Target, a thioesterase from Pseudomonadota: MKNSIDYLSHKLKKHTKVQPNTVLIAYQVLRKIPGGLTVLSKTISRVAPYFRTVNPVITKLEVGFCEASMSKSRSVENHIGTVHVIAICNGLEFVMGVAMEASIPSHLRWLPKGMQVDYVAKANSDIQLTAKINDDWRVGDMQVEVVAKREDGQSVVQGYITIWVTEKKS

Starting design, a 72-residue minibinder: SNESPEEKLIKYLKMFFAVAEDVLKKAGNYDEMKALLREKAKELRGKGPDAELVAEMSEELVKGAAEAQANQ

Folding the sequences together gives this model.
Amino acid sequence: MKNSIDYLSHKLKKHTKVQPNTVLIAYQVLRKIPGGLTVLSKTISRVAPYFRTVNPVITKLEVGFCEASMSKSRSVENHIGTVHVIAICNGLEFVMGVAMEASIPSHLRWLPKGMQVDYVAKANSDIQLTAKINDDWRVGDMQVEVVAKREDGQSVVQGYITIWVTEKKS
Amino acid sequence: SNESPEEKLIKYLKMFFAVAEDVLKKAGNYDEMKALLREKAKELRGKGPDAELVAEMSEELVKGAAEAQANQ
């Protein structure tokens, strides 16, 4: 554990500027430390604080894919005691954003453009959130597939987030 | 100054890794790791918003170490 952390920590310290794969590098280091993915997830939510309304925790990250969990709790529940669909949508924005930052080529940038989802079942448990990038990178509209599932594996929210991809100016 | 969100993320991760590296060099077991992380968190509190974040993250590692220890 110590030798791997020292090596990867030294590699991270040599970055002088943010790069598109910075969050992926941090994931590879922190997933090896107990509590590390919670630290990563809370650090991201500190930088983008609206995510603190749902406090998602990354469970898997790779190029083109992010998985996270969000807990069912009073603060995210509707009046009937299920997880509010708008809270789930905030969680879907989190996994989409993390997948995009881990995956986007260095000459491209992105902004969210829209969300098109269906509410297909009651969210009566903790929620697993996924975002998947299925297409080759291009300038213009792209879609990120998003799914929220309850503990029994049933989808509760599913659909797409549309992103607008542009070239960075050199 | 006015840092981008990405610059803030890198800054915070670097500050945190410095704490983690120091603790991991000194700790020989989970009890020592927890004690050193708590000490680092206390040293950082009251020293500005960046230091407060790193203190909070050190406490999250205490919780992670305790959970790992309990599952052995």

The site was mostly helical and nonpolar, running from target Ile5 and Leu12 across Val29, Leu30 and the Ile33–Gly35 loop to Val39, Thr43 and Val47. Its charged residues included Lys42, Arg46 and Glu101, and the binder faced it with helices 1 and 3. All structures and effects here were computed, not measured, with each effect based on a model's assessment of the predicted interface.

Step 1 paired Glu21→Gln with Leu61→Tyr. Binder Glu21, in helix 1, lay near the like-charged target Asp6, while Leu61, in helix 3, rested on target Ile33, Gly35 and Val39. Affinity was estimated to be far lower than for the start, which remained the working design. The model could not place the variant reliably. A bulky ring may have crowded the target loop, but the replacements were not separated.

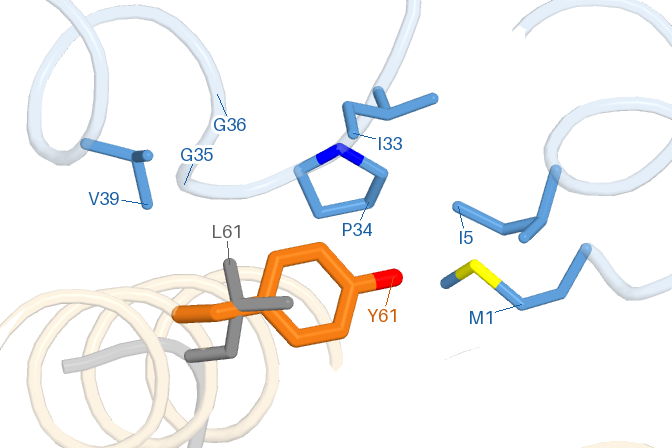
Leu61→Tyr, with the old side chain in gray, the new one in orange, and target residues including Ile33, Gly35 and Val39 in blue. In every panel, a dashed line is a polar contact in that particular model; the text follows the consensus of the predictions, so the two can differ.

Step 2 made Leu9→Asn in helix 1 and Ala68→Leu in helix 3. The old residues touched target Thr43 and Pro34, respectively. Swapped into the working design, the pair severely impaired predicted binding and was dropped. No dependable pose emerged, so a cost from burying the polar asparagine was only a possibility.

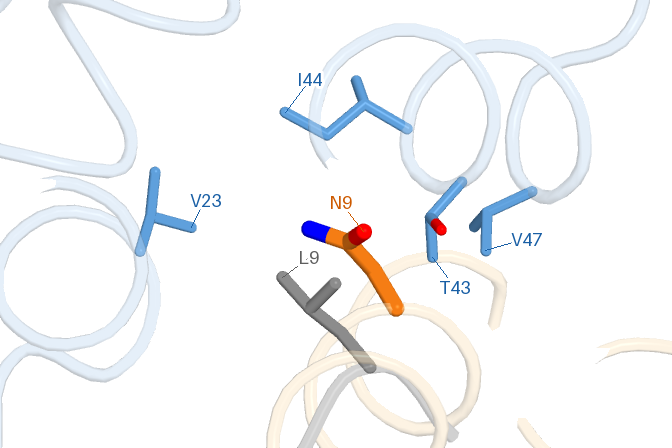
Leu9→Asn with target Val23, Thr43, Ile44 and Val47.

Step 3 introduced Gly64→Arg and Ala65→Arg in helix 3. Both small residues grazed target Pro34, and the glycine also approached Gly35. Predicted affinity went sharply down, and neither replacement was kept. The binder's placement was again uncertain. There may have been too little room for two long, charged side chains so near the loop.

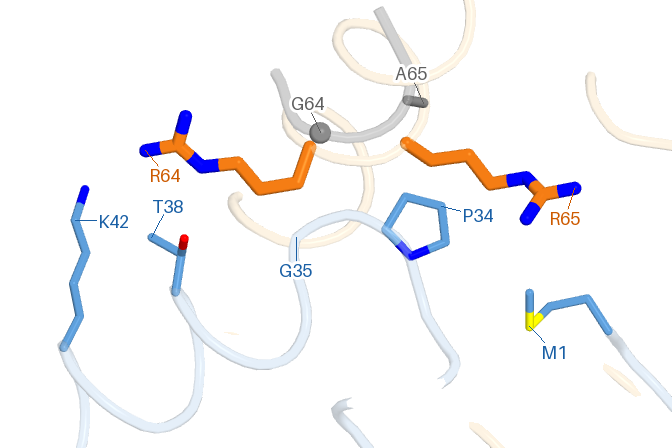
Gly64→Arg and Ala65→Arg with target Pro34, Gly35, Thr38 and Lys42.

Step 4 combined Leu9→Lys and Leu24→Val in helix 1, where the leucines lay against target Thr43 and Ile5, respectively. In modelled binding, the variant was greatly impaired, and it was set aside. The binder shifted, bringing Lys9 to target Val47 and Val24 to target Lys32 and Ile33. As in step 2, a polar residue at position 9 was a plausible cause, though the shorter valine could have contributed.

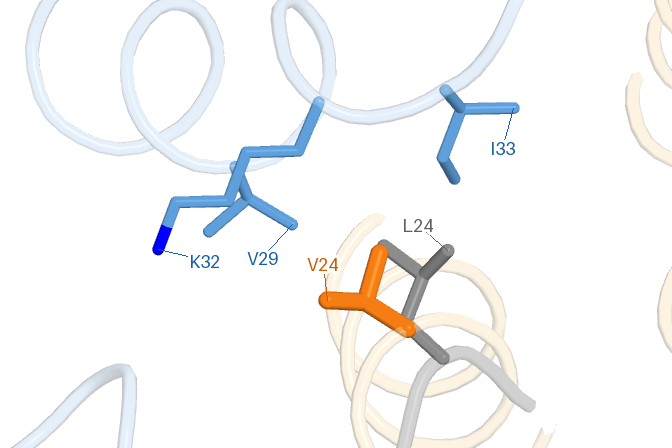
Leu24→Val with target Val29, Lys32 and Ile33, the old binder laid onto the new pose.

Step 5 tried Pro5→Val and Glu6→Ile early in helix 1. The proline brushed target Val47, and the glutamate touched target Val18 near the like-charged Glu101. Carrying both, the binder was predicted to bind about as well as before, so the working design stood. Binder Val5 settled on target Val47, Ile6 met target Val18 and Glu101, and Asn2 hydrogen-bonded to the backbone of target Trp110. These additions brought no evident benefit.

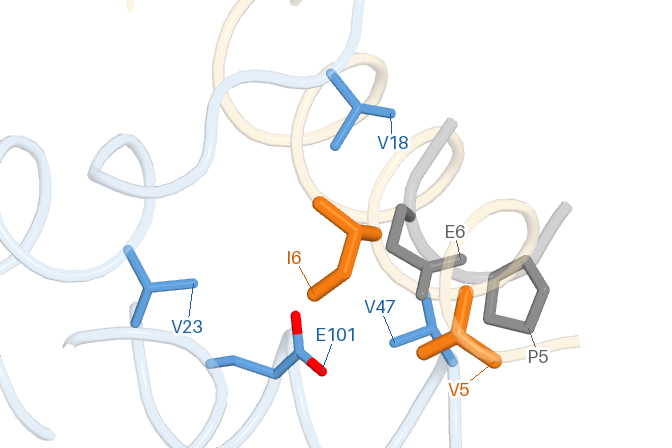
Pro5→Val and Glu6→Ile with target Val18, Val23, Val47 and Glu101.

Step 6 made Tyr12→Met and Ala68→Glu. The helix 1 tyrosine covered target Thr43 and Val47, and the alanine touched target Pro34. Estimated affinity was far below that of the working design, which was retained. Binder Glu68 still reached the proline, but Met12 only skimmed its two partners. Loss of the broad aromatic surface seemed the likelier cause, although the added charge was not tested alone.

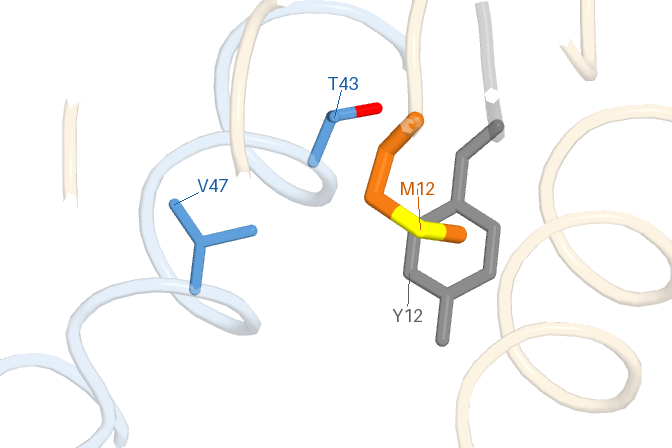
Tyr12→Met with target Thr43 and Val47.

Step 7 was a single replacement, Leu53→Val, at a helix 3 position lying against target Arg46. It strongly boosted predicted binding, and the variant became the working design. Binder Val53 kept the arginine contact, Glu6 moved against target Glu101, and Lys63 came near the like-charged target Lys42. These contacts did not explain the gain, though the shorter side chain may have let the helix seat more comfortably.

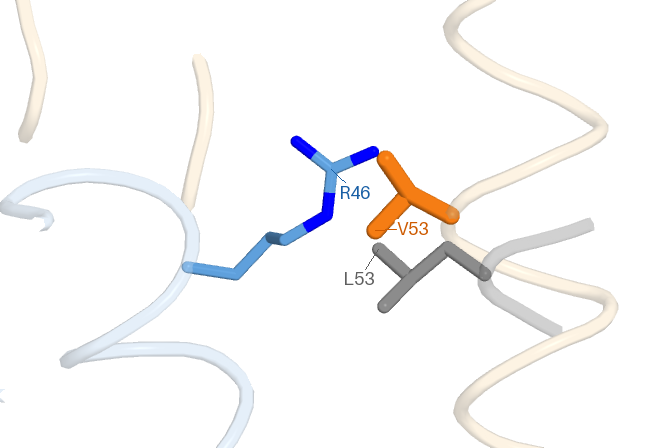
Leu53→Val with target Arg46.

Step 8 paired Ala27→Gln with Leu61→Thr. The alanine, in a binder loop, grazed target Lys2, while the leucine sat on target Ile33, Gly35 and Val39. Predicted affinity went down, and the pair was dropped. In a shifted pose, binder Gln27 brushed target Lys32, and Thr61 made only faint contact with target Ile33, Pro34 and Val39. Threonine was probably too small and polar for that patch.

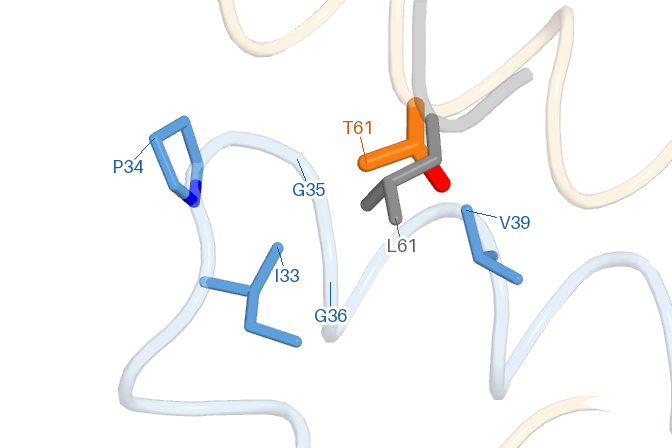
Leu61→Thr with target Ile33, Pro34, Gly35 and Val39.

Step 9 tested Lys25→Trp in helix 1, where the lysine scarcely reached target Lys2. Modelled binding was essentially unchanged, and the lysine stayed. The tryptophan only brushed target His10, suggesting that this position was too peripheral for a large ring to be buried.

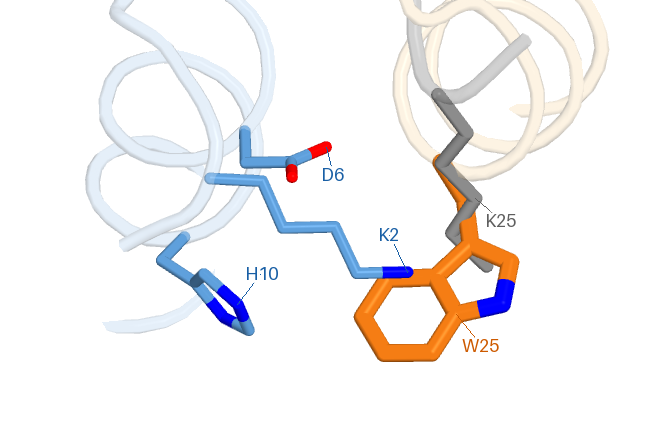
Lys25→Trp with target Lys2, Asp6 and His10.

Step 10 combined Glu6→Arg and Glu56→Ala. Binder Glu6 lay against target Glu101, and Glu56, in helix 3, formed a salt bridge with target Arg46. With both replacements, expected binding was level with the working design, and neither was adopted. The new arginine formed a bridge to target Glu101, while the alanine gave up the one to Arg46. The effects may have cancelled, or both bridges may have mattered little.

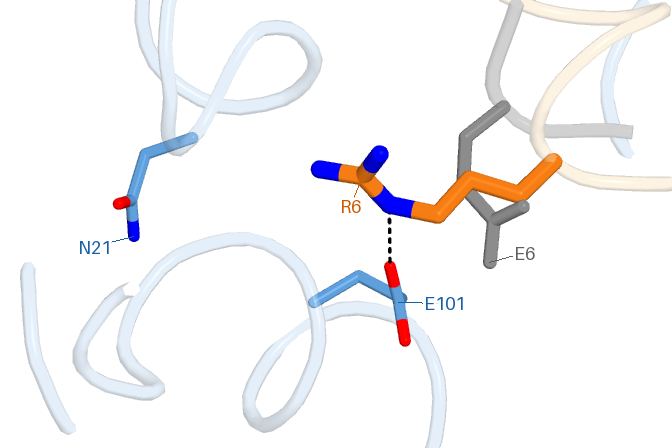
Glu6→Arg with target Asn21 and Glu101.

Step 11 made Phe17→Val and Ala68→Gln. The helix 1 phenylalanine touched target Leu12, Ala26 and Leu30, and the alanine touched target Pro34. Affinity was estimated to be close to that of the working design, which stood. Binder Val17 kept only target Ala26, and Gln68 stayed on the proline. The pose shifted, bringing binder Leu13 onto target Val23 and Phe16 onto target Leu30, which perhaps compensated for the missing ring.

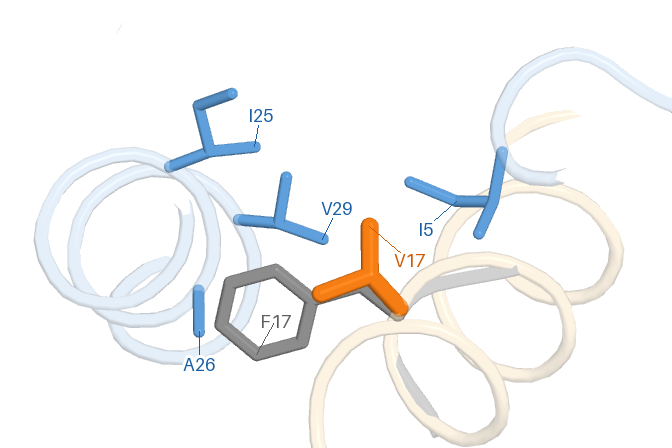
Phe17→Val with target Ile5, Ile25, Ala26 and Val29, the old binder laid onto the new pose.

Step 12 tried Glu6→Gly and Tyr12→Ile. The glutamate adjoined target Glu101, and the tyrosine lay over target Thr43 and Val47. Placed in the working design, the pair greatly weakened predicted binding and was discarded. Both new residues hardly reached those partners, and binder Leu9, Leu13 and Phe16 lost target Thr43, Leu40 and Val39, respectively. Together with step 6, this pointed to the tyrosine as an anchor, though glycine could also have loosened the helix.

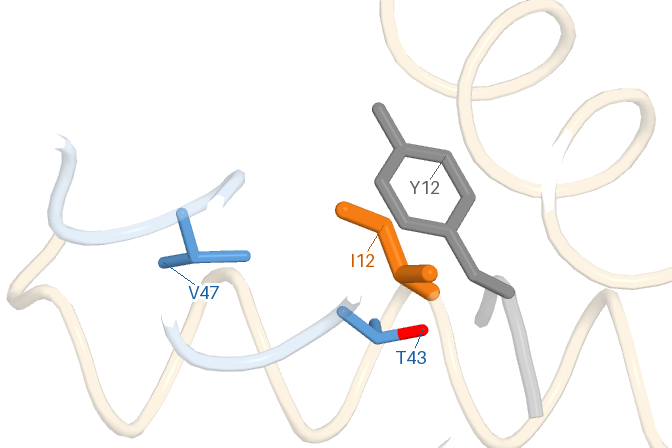
Tyr12→Ile with target Thr43 and Val47.

Step 13 introduced Leu9→Ile and Phe17→Ile. The leucine contacted target Thr43 and Ile44, and the phenylalanine contacted target Leu12, Ala26 and Leu30. Predicted affinity stayed about flat, and the pair was not carried forward. The binder shifted, with Ile9 on target Ile44 and Val47 and Ile17 on target Ile25 and Ala26. Both positions apparently tolerated a different nonpolar shape.

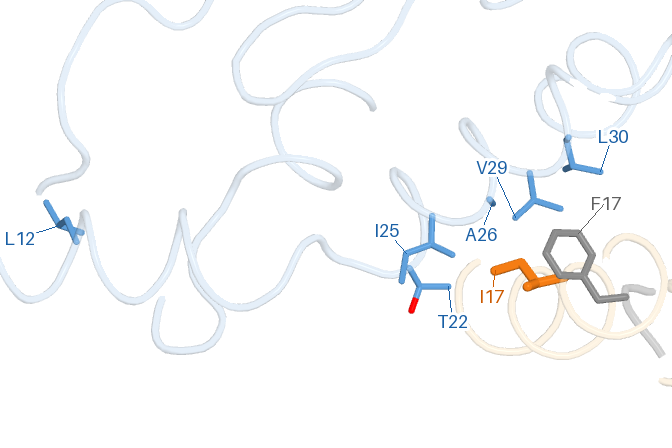
Phe17→Ile with target Leu12, Ile25, Ala26 and Leu30.

Step 14 made Leu61→Phe alone, at the contact with target Ile33, Gly35 and Val39. Computed binding was heavily impaired, so the leucine stayed. The ring reached target Ile33 and Val39 but not Gly35, and binder Phe16 lost its hold on target Val39. Nonpolar character was evidently not enough. A rigid ring probably fitted poorly here, consistent with the tyrosine in step 1.

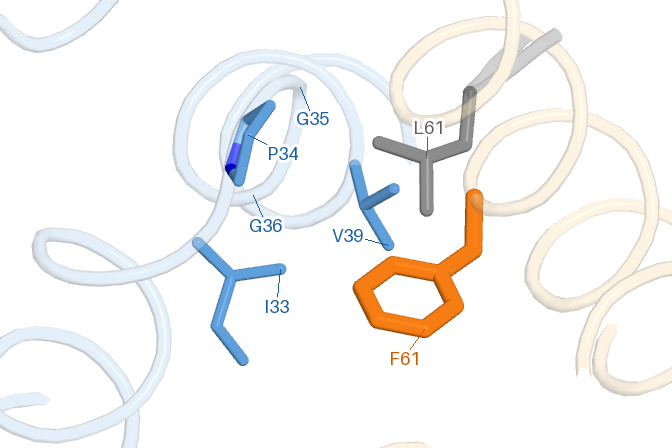
Leu61→Phe with target Ile33, Pro34, Gly35 and Val39.

Step 15 isolated Glu6→Ile, replacing the acid that lay against target Glu101. Carrying it, the binder was about unchanged in predicted binding, and the glutamate was kept. Isoleucine preserved the contact without the like charge, so that repulsion seemed to cost little.

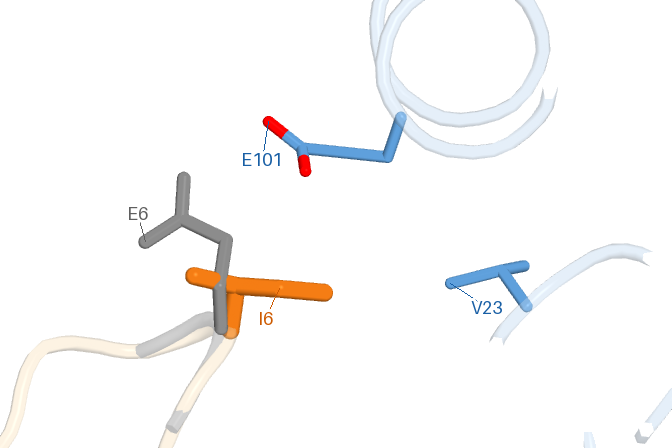
Glu6→Ile with target Val23 and Glu101.

Step 16 paired Phe17→Leu with Ala20→Leu, about a turn apart in helix 1. The phenylalanine touched target Leu12, Ala26 and Leu30, while the alanine had no consistent partner. Affinity was estimated to be higher, and the variant became the working design. Binder Leu17 lay on target Ile25, Ala26 and Val29, and Leu20 lightly met target Val29, Leu30 and Ile33. Binder Pro5 and Lys8 also gained target Val47, and Leu13 gained target Val23. The helix may have fitted more evenly along its length, but neither replacement could be credited alone.

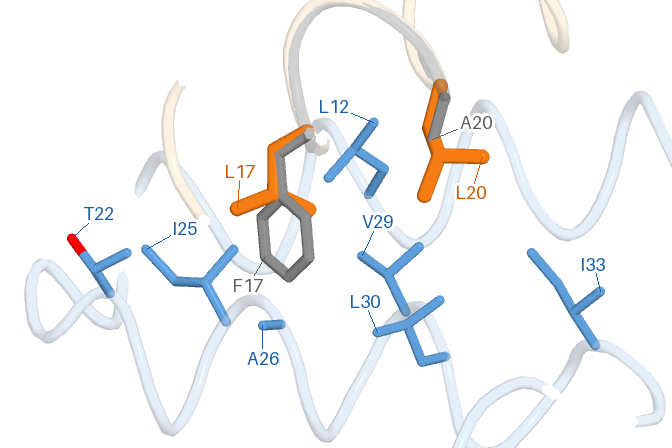
Phe17→Leu and Ala20→Leu with target Ile25, Ala26, Val29, Leu30 and Ile33, the old binder laid onto the new pose.

Step 17 combined Tyr30→Pro and Leu61→Met. The tyrosine, in helix 2, touched target Ile5 and Pro34, and the leucine touched target Ile33 and Val39. Swapped in, the pair did not appreciably alter predicted binding and was not kept. The proline made no lasting contact, whereas methionine held both of the leucine's partners, and binder Leu20 settled on target Ile33. A flexible chain of similar size seemed acceptable at position 61.

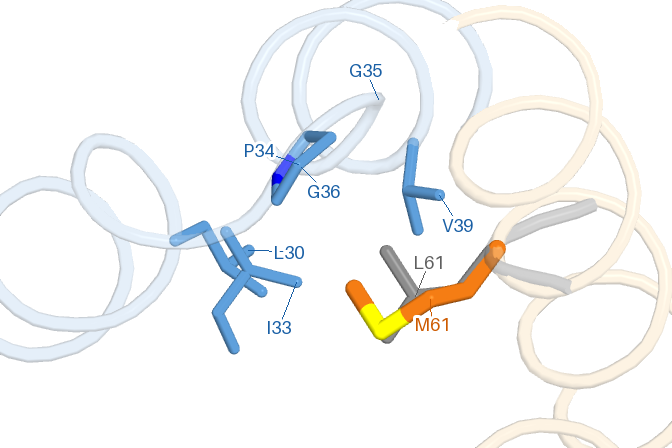
Leu61→Met with target Leu30, Ile33, Gly35 and Val39.

Step 18 tested Glu60→Asp in helix 3. The glutamate lay against target Val39 and Lys42, forming a salt bridge with the lysine. Predicted affinity was roughly flat, and the working design stood. The shorter aspartate lost the bridge and only grazed both residues, suggesting that this charge pair contributed little.

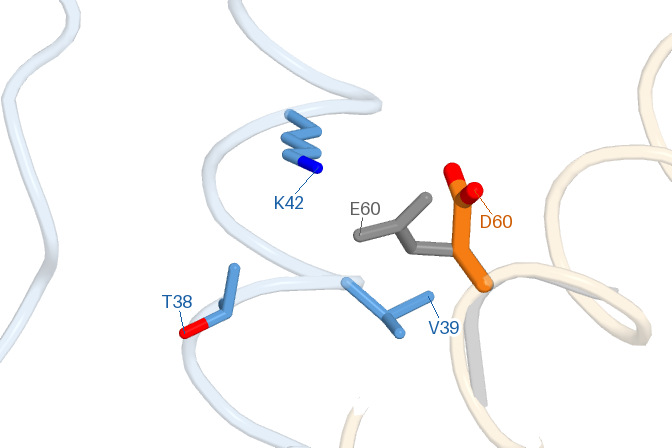
Glu60→Asp with target Thr38, Val39 and Lys42.

The best design of the series carried Leu53→Val, Phe17→Leu and Ala20→Leu. Its interface was modelled with confidence, and it was predicted to bind far better than the start.

Final design: SNESPEEKLIKYLKMFLAVLEDVLKKAGNYDEMKALLREKAKELRGKGPDAEVVAEMSEELVKGAAEAQANQ

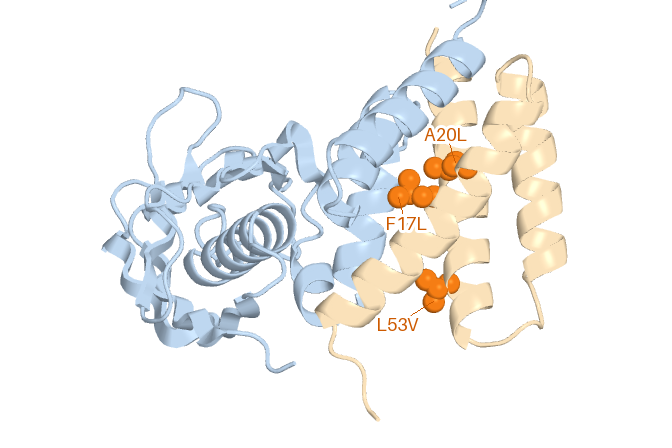
The final complex, with the target in pale blue, the binder in pale orange and the side chains that differ from the start as orange spheres.

Overall, the predictions favored a nonpolar face on binder helix 1, with Leu9 on target Thr43 and Ile44, Tyr12 over target Thr43 and Val47, and the unvaried Leu13 and Phe16 alongside. Position 17 accepted several nonpolar shapes and did best as leucine together with Leu20. On helix 3, they favored valine over leucine at 53, against target Arg46, and leucine or methionine at 61, against target Ile33 and Val39. Altering the charge pairs at binder positions 6, 56 and 60 appeared to matter little. The clearest thing to avoid was an aromatic ring at 61. On the weaker evidence of paired replacements, the predictions also disfavored threonine at 61, polar residues at 9, loss of the tyrosine at 12, and long, charged side chains at 64 and 65, where small residues lay close to the target loop.